Client: The target is a site-specific integrase from Bacillota, possibly just one domain of it.

Target sequence: MGHDPDMFRASCLAAFGTLRRSEVCALTAEDVTGCFVRIHKGMVDAGNSEWIIKPIPKNKSSNRIVEYPQCVIDALPPAGRLVNLNPDQVTRRHERDLKALKIEQFRFHDLRHYTASIMHALRIPDQYIMSRGGWASDKTLKKIYRGRSAAMKTGL

Starting binder: MKDKVVEFFYKEMDKFYEENGDKDPKKTLKKLVKKMEKDVENLDENSKEFKDTVAFYMMMYFQLIMKYAELELQ

Backbone model:
Amino acid sequence: MGHDPDMFRASCLAAFGTLRRSEVCALTAEDVTGCFVRIHKGMVDAGNSEWIIKPIPKNKSSNRIVEYPQCVIDALPPAGRLVNLNPDQVTRRHERDLKALKIEQFRFHDLRHYTASIMHALRIPDQYIMSRGGWASDKTLKKIYRGRSAAMKTGL
Amino acid sequence: MKDKVVEFFYKEMDKFYEENGDKDPKKTLKKLVKKMEKDVENLDENSKEFKDTVAFYMMMYFQLIMKYAELELQ
């Protein structure tokens, strides 16, 4: 239980790269080159408890390359899938972990926003935060900051 | 062997918990954030050292979340 490498890796990939759970679950070692990870596919529910890999169109902002800190890259397996979980398993393990903390409940997708709020509170430049995410515009990031700033005042 | 870095962060988290852990996870997490703030207060926000330090503490944060989940299930 204390050694849940797949969930640890999923959390790191999502938070540092601002990845969706479907994107995290689709990654393989072939997508990694140095400190760069190509985000060009997602794992989606095909029905009947089956998950398939669906490519992200090249013209979408979500089809992108993300630079990760070396320590995140070093935590990834050298071959095969980077995270051996499907998106539903990621959600359930995230909820399990948050329940134990007895803090404000939030979704795995909200981890992207929570991380941005923490980085903002640590005075990390907004440009750095935006360049790591797949967000389409600066307006989206500023909206998240406004919401998280209010939550930090009340939820600390 | 392929889990060496994950194990490194688990051990670093465990040391932090032994010295700073509280029954209330929020208190422990606040201590981690304060330690990070102190460690970066004199660093250039655009420097590699700042970014690496923030990354280290974020990975420690994820290990601490998982630690409390483990303790809750015991």
């Amino acid at each position: 239980m204390g050694h849940d490498p797949d969930m640890f890796r999923a959390s790191c990939l999502a938070a540092f790269g601002t990845l969706r759970r479907s994107e995290v679950c689709a990654l393989t070692a072939e997508d990694v080159t140095g400190c760069f990870v190509r985000i060009h596919k997602g794992m989606v529910d095909a029905g009947n408890s089956e998950w398939i890999i669906k490519p992200i169109p090249k013209n979408k902002s979500s089809n992108r390359i993300v630079e990760y800190p070396q320590c995140v890259i070093d935590a990834l397996p050298p071959a095969g899938r980077l995270v051996n979980l499907n998106p539903d398993q990621v959600t359930r393990r995230h909820e399990r972990d948050l329940k134990a903390l007895k803090i404000e409940q939030f979704r795995f997708h909200d981890l992207r926003h929570y991380t941005a709020s923490i980085m903002h509170a640590l005075r990390i430049p907004d440009q750095y935060i935006m360049s790591r995410g797949g967000w389409a515009s600066d307006k989206t990031l500023k909206k998240i900051y406004r919401g998280r700033s209010a939550a930090m005042k009340t939820g600390l | 062997m392929k889990d060496k870095v994950v194990e490194f962060f688990y051990k670093e988290m465990d040391k932090f918990y032994e010295e700073n852990g509280d029954k209330d996870p929020k208190k422990t997490l606040k201590k981690l954030v304060k330690k990070m703030e102190k460690d970066v207060e004199n660093l250039d926000e655009n420097s590699k050292e700042f970014k690496d330090t923030v990354a280290f503490y974020m990975m420690m944060y994820f290990q601490l979340i998982m630690k409390y989940a483990e303790l809750e299930l015991q």

Consultant: All the structures and binding effects we discuss are inferred by computation, not observed in experiments.

Client: True or false: in the first round, the Y61M variant binds less tightly than the starting design.

Consultant: False; it is predicted to bind far more tightly. In the binder's third helix, Tyr61 rests against target Tyr114, whereas Met61 meets target Met119. Binder Met66 and Ala69 also pick up target Met7 and Arg96. A slim, flexible side chain may let the helix settle better. This becomes the working design.

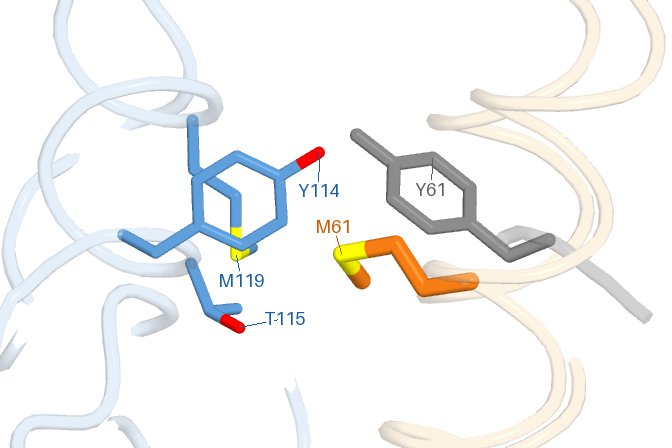
Y61M with the old side chain in gray, the new one in orange, and target Tyr114, Thr115 and Met119 in blue. Here and below, any dashes link polar atoms that lie close in one sampled model; a bond that most other predictions lack is treated as absent in the text.

Client: If E70Q were made in the working design, would binding suffer?

Consultant: Yes, binding is predicted to suffer. Glu70, late in the third helix, touches target Met1 and hydrogen-bonds to the backbone of Gly2. Gln70 only grazes target His3, perhaps because a neutral amide is a weaker acceptor. Glu70 stays.

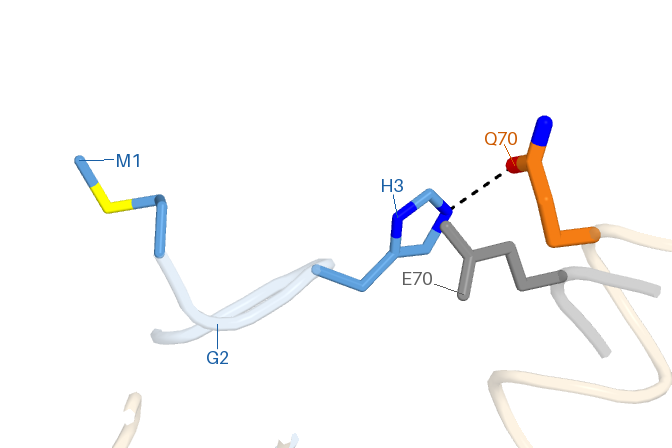
E70Q beside target Met1, Gly2 and His3.

Client: How would you describe the impact of A69K on binding?

Consultant: Strongly negative, most likely. Binder Ala69 sits against target Arg96 and Asp97, and the lysine variant has no reliable modelled placement. A long side chain probably lacks room there, so we keep alanine.

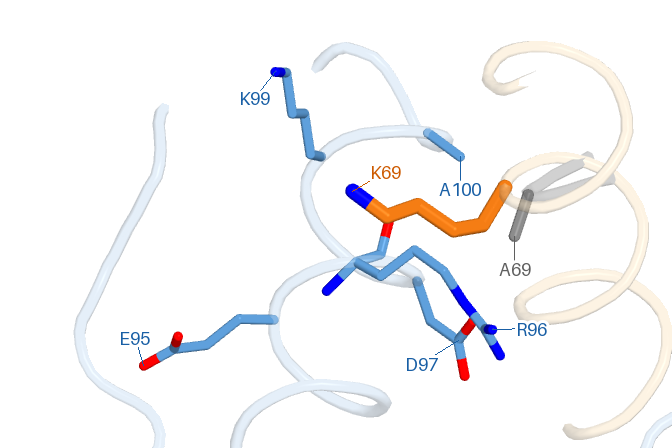
A69K laid onto the earlier design's pose, near target Arg96, Asp97 and Ala100.

Client: Say whether D3L raises binding.

Consultant: It doesn't; it lowers predicted binding sharply. Asp3, in the first helix, forms a salt bridge with target Arg9, which leucine hardly reaches. Binder Val6 gains target Ala75 while binder Tyr10 loses Gly2. The missing charge pair is the likely cost, and Asp3 stays.

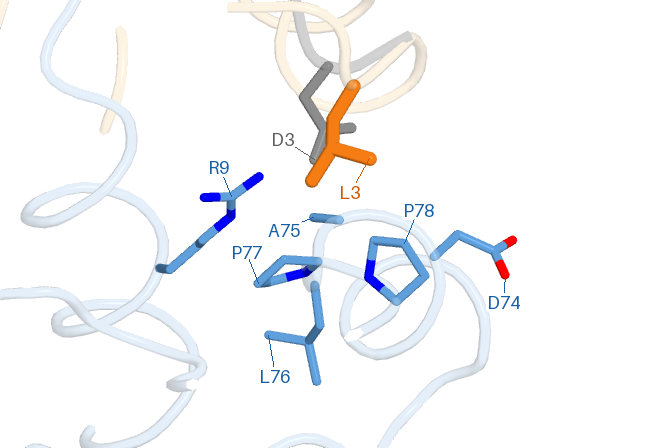
D3L with target Arg9 and the stretch from Asp74 to Pro78.

Client: True or false: the E45H variant binds less tightly than the working design.

Consultant: True, by prediction. Glu45, in a binder loop, has no lasting target contact, and His45 merely brushes target Leu122, Arg123 and Ile124. The binder moves, and its first helix gains contacts, so the contacts don't readily explain the loss. We keep Glu45.

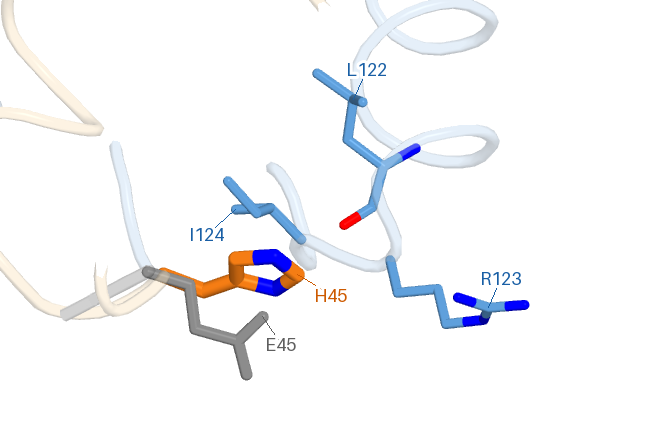
E45H near target Leu122, Arg123 and Ile124, with the old binder laid onto the new pose.

Client: If M59I were made, would binding suffer?

Consultant: Yes, predicted binding would suffer badly. Met59, in the third helix, reaches into a hydrophobic pocket of target Phe8, Cys12, Phe16, Cys71 and Val72. With isoleucine, the complex cannot be modelled with confidence. Shorter and branched near the backbone, it probably cannot follow methionine's path. Met59 stays.

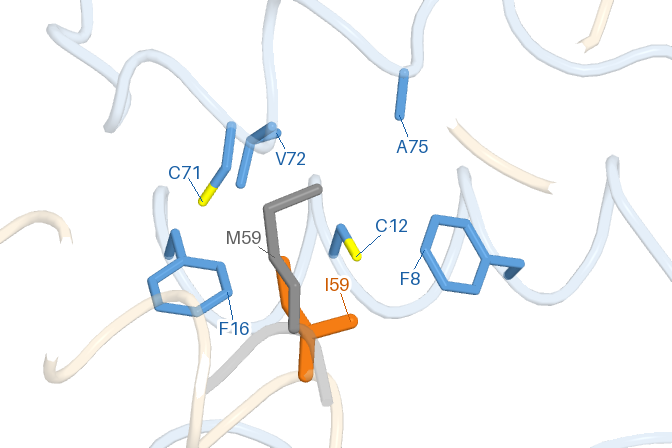
M59I among target Phe8, Cys12, Phe16, Cys71 and Val72.

Client: How would you describe the impact of E72Y?

Consultant: Very negative, most likely. Glu72, near the binder's end, lies against target Ala100 and forms a salt bridge with Lys102. Tyrosine holds neither, the binder shifts, and its Ala69 loses target Arg96. The acid appears to tether this end, so it remains.

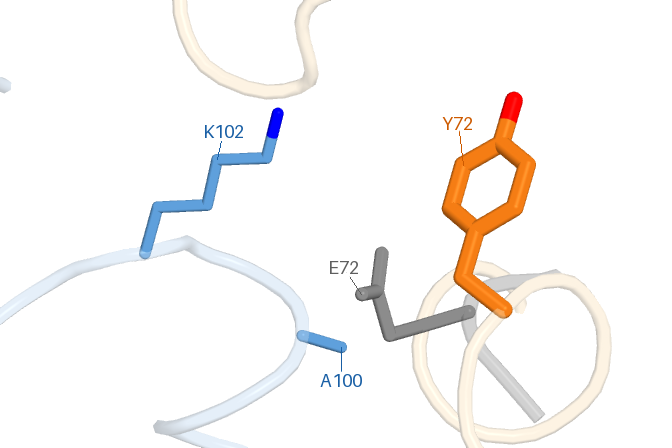
E72Y beside target Ala100 and Lys102.

Client: Say whether M61W raises binding.

Consultant: It doesn't; computed binding falls steeply. Binder Met61 contacts target Met119, while tryptophan leaves the binder's position uncertain. Since tyrosine also fares worse than methionine, this spot seems to suit a flexible chain better than a bulky ring. We keep Met61.

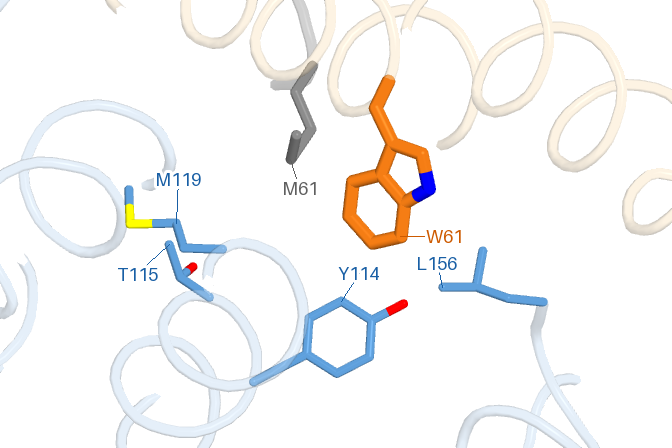
M61W near target Tyr114, Thr115 and Met119.

Client: True or false: the Q63D variant binds less tightly than the working design.

Consultant: True, it is expected to bind much less tightly. Gln63, in the third helix, leans on target Phe8, and no dependable arrangement emerges with aspartate. A short, charged side chain is probably a poor neighbour for that ring. The replacement is dropped.

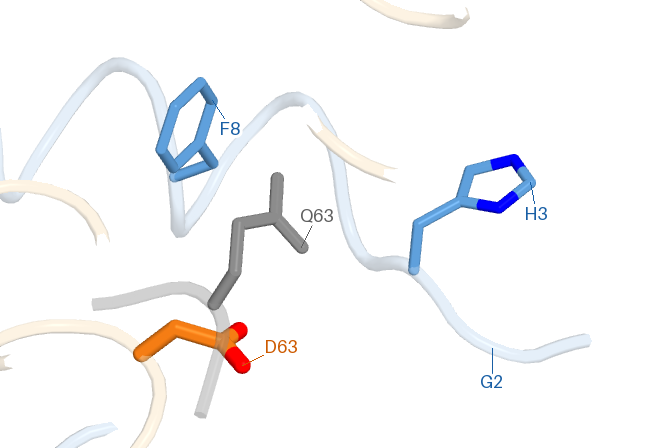
Q63D laid onto the earlier design's pose, near target Gly2, His3 and Phe8.

Client: If A55V were made, would binding suffer?

Consultant: Yes, severely, according to the prediction. Ala55, in the third helix, nestles against target Phe16 and Pro69. The valine variant finds no convincing fit, suggesting too little space for extra methyl groups. Ala55 stays.

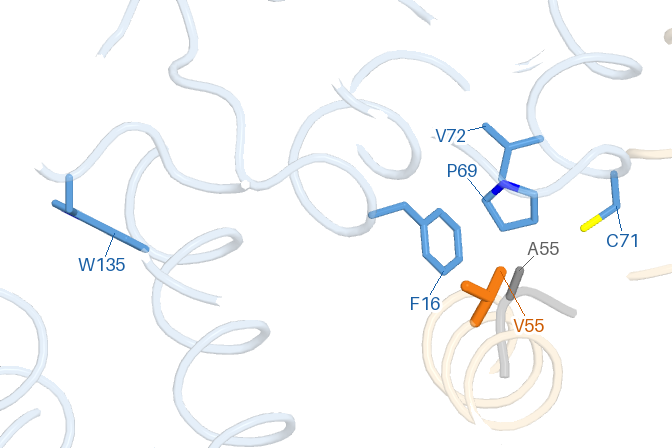
A55V with target Phe16, Pro69, Cys71 and Val72.

Client: How would you describe the impact of Q63L?

Consultant: Positive, most likely. Leu63 touches target Phe8 as glutamine does, but offers a nonpolar surface, which plausibly suits the ring better than an amide or acid. The binder also resettles: its Tyr10 hydrogen-bonds to the backbone of target Asp4, its Met66 reaches Asp4, and its Val6 trades target Pro5 for Ala75. Binder Tyr10 loses Gly2 and binder Phe62 loses Phe8. Leu63 joins Met61 in the working design.

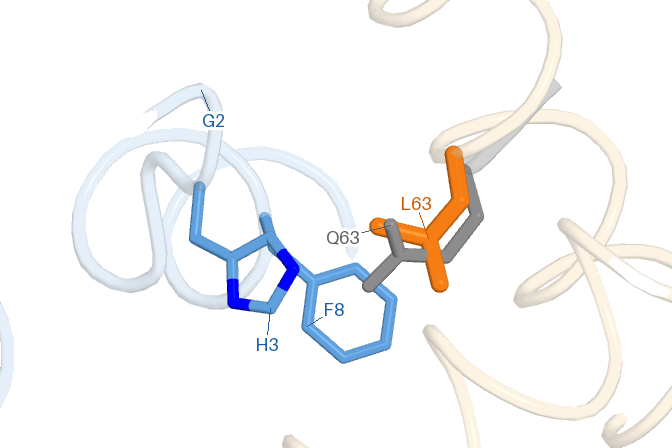
Q63L beside target Gly2, His3 and Phe8.

Client: Say whether V6E raises binding.

Consultant: It doesn't; the prediction shows a large drop. Val6, in the first helix, contacts target Phe8 and Ala75, and with glutamate no trustworthy placement is found. Pushing a charge into that nonpolar patch is probably costly. We keep Val6.

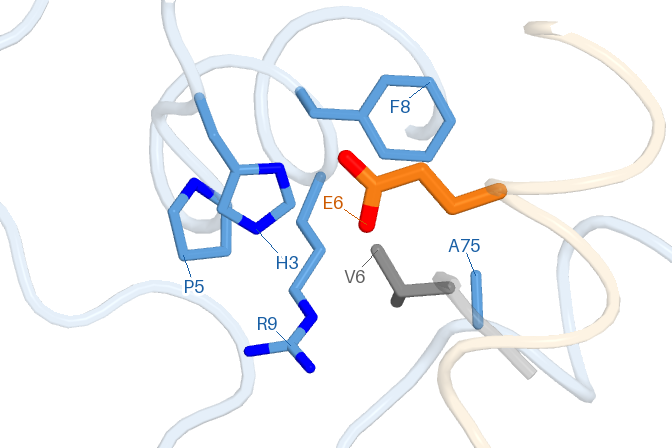
V6E near target Pro5, Phe8, Arg9 and Ala75.

Client: True or false: the A69D variant binds less tightly than the working design.

Consultant: True, far less tightly in the model. Like alanine, binder Asp69 touches target Arg96 and Asp97. It adds a salt bridge to Arg96, but brings its negative charge close to Asp97. The binder shifts, and its Lys26, Leu29 and Lys51 lose target Leu122, Leu101 and Trp135, respectively. With lysine also unfavorable, the site seems to prefer something small and neutral. Ala69 remains.

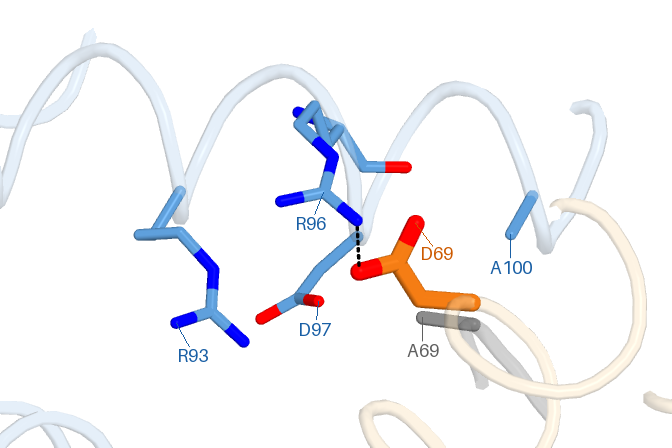
A69D among target Arg93, Arg96, Asp97 and Ala100.

Client: If E37G were made, would binding suffer?

Consultant: Yes, it is expected to. Glu37, in the second helix, lies along target Tyr128, which glycine scarcely touches. Binder Phe62 gains target Thr115, but binder Lys51 loses Trp135. Glycine removes contact surface and may also loosen the helix, so Glu37 stays.

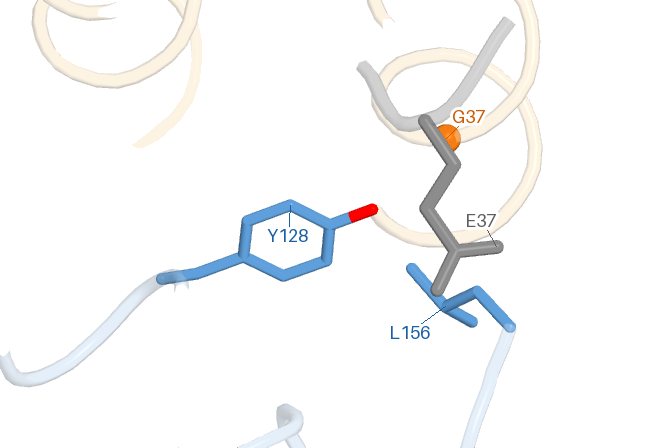
E37G near target Tyr128 and Leu156.

Client: How would you describe the impact of F56L?

Consultant: Negligible, most likely. Phe56, in the third helix, only skims target Cys71, and leucine makes fuller contact. Meanwhile, binder Met58 and Met61 lose target Thr115, and binder Lys51 loses Trp135. These changes may cancel out, and we keep Phe56.

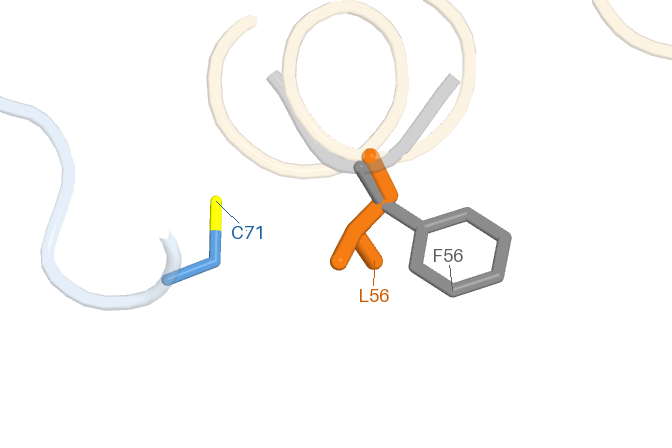
F56L beside target Cys71.

Client: Say whether F62S raises binding.

Consultant: It doesn't; it greatly lowers predicted binding. Phe62, in the middle of the third helix, fills the space between target Ser11, Cys12, Ala15 and Tyr114. Serine makes only glancing contact with Phe8 and Ser11, probably leaving a hollow. The binder moves, and its Lys26, Leu29 and Lys51 again lose their partners. Phe62 stays.

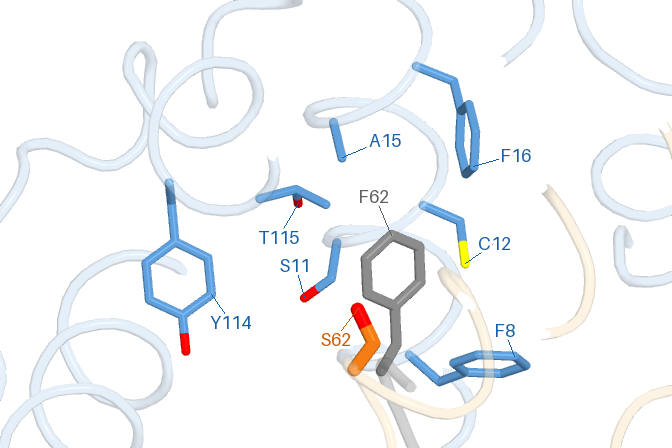
F62S among target Phe8, Ser11, Cys12, Ala15 and Tyr114.

Client: Which design comes out best overall?

Consultant: The one carrying Y61M+Q63L. It is predicted to bind far better than the starting design, with a confidently modelled interface.

Final binder: MKDKVVEFFYKEMDKFYEENGDKDPKKTLKKLVKKMEKDVENLDENSKEFKDTVAFYMMMMFLLIMKYAELELQ

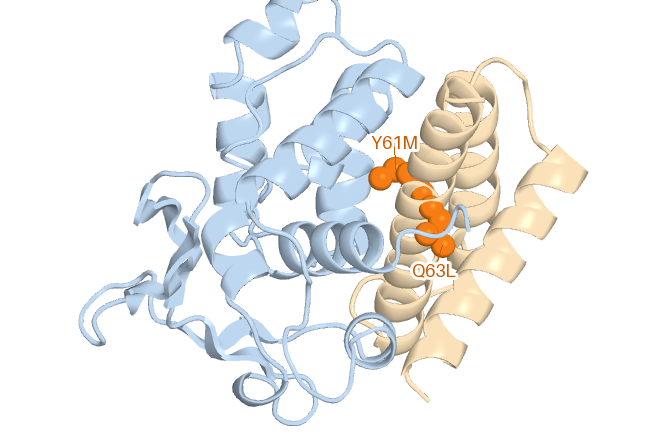
The whole final complex, with the target in pale blue, the binder in pale orange, and side chains that differ from the start as orange spheres.

Client: So what does this target want from a binder?

Consultant: The predictions favor a closely fitted hydrophobic face on the binder's third helix. That means unbranched Met59 in the pocket around target Cys12 and Phe16, a large ring at 62 toward target Ala15 and Tyr114, and flexible Met61 near target Thr115 and Met119. Target Phe8 is best met by nonpolar side chains, such as binder Leu63 and Val6. Binder positions 55 and 69 do best with alanine.

Around that core, the predictions favor binder acids with specific partners: Asp3 with target Arg9, Glu72 with target Lys102, and, in the design where it is tested, Glu70 with the backbone of target Gly2. Binder Glu37 against target Tyr128 is worth keeping, as is Glu45, though for less clear reasons. Position 56 accepts phenylalanine or leucine.

They disfavor acids beside target Phe8, bulky rings at binder position 61, isoleucine at 59, serine at 62, and larger side chains at 55 or 69, even one that adds a salt bridge.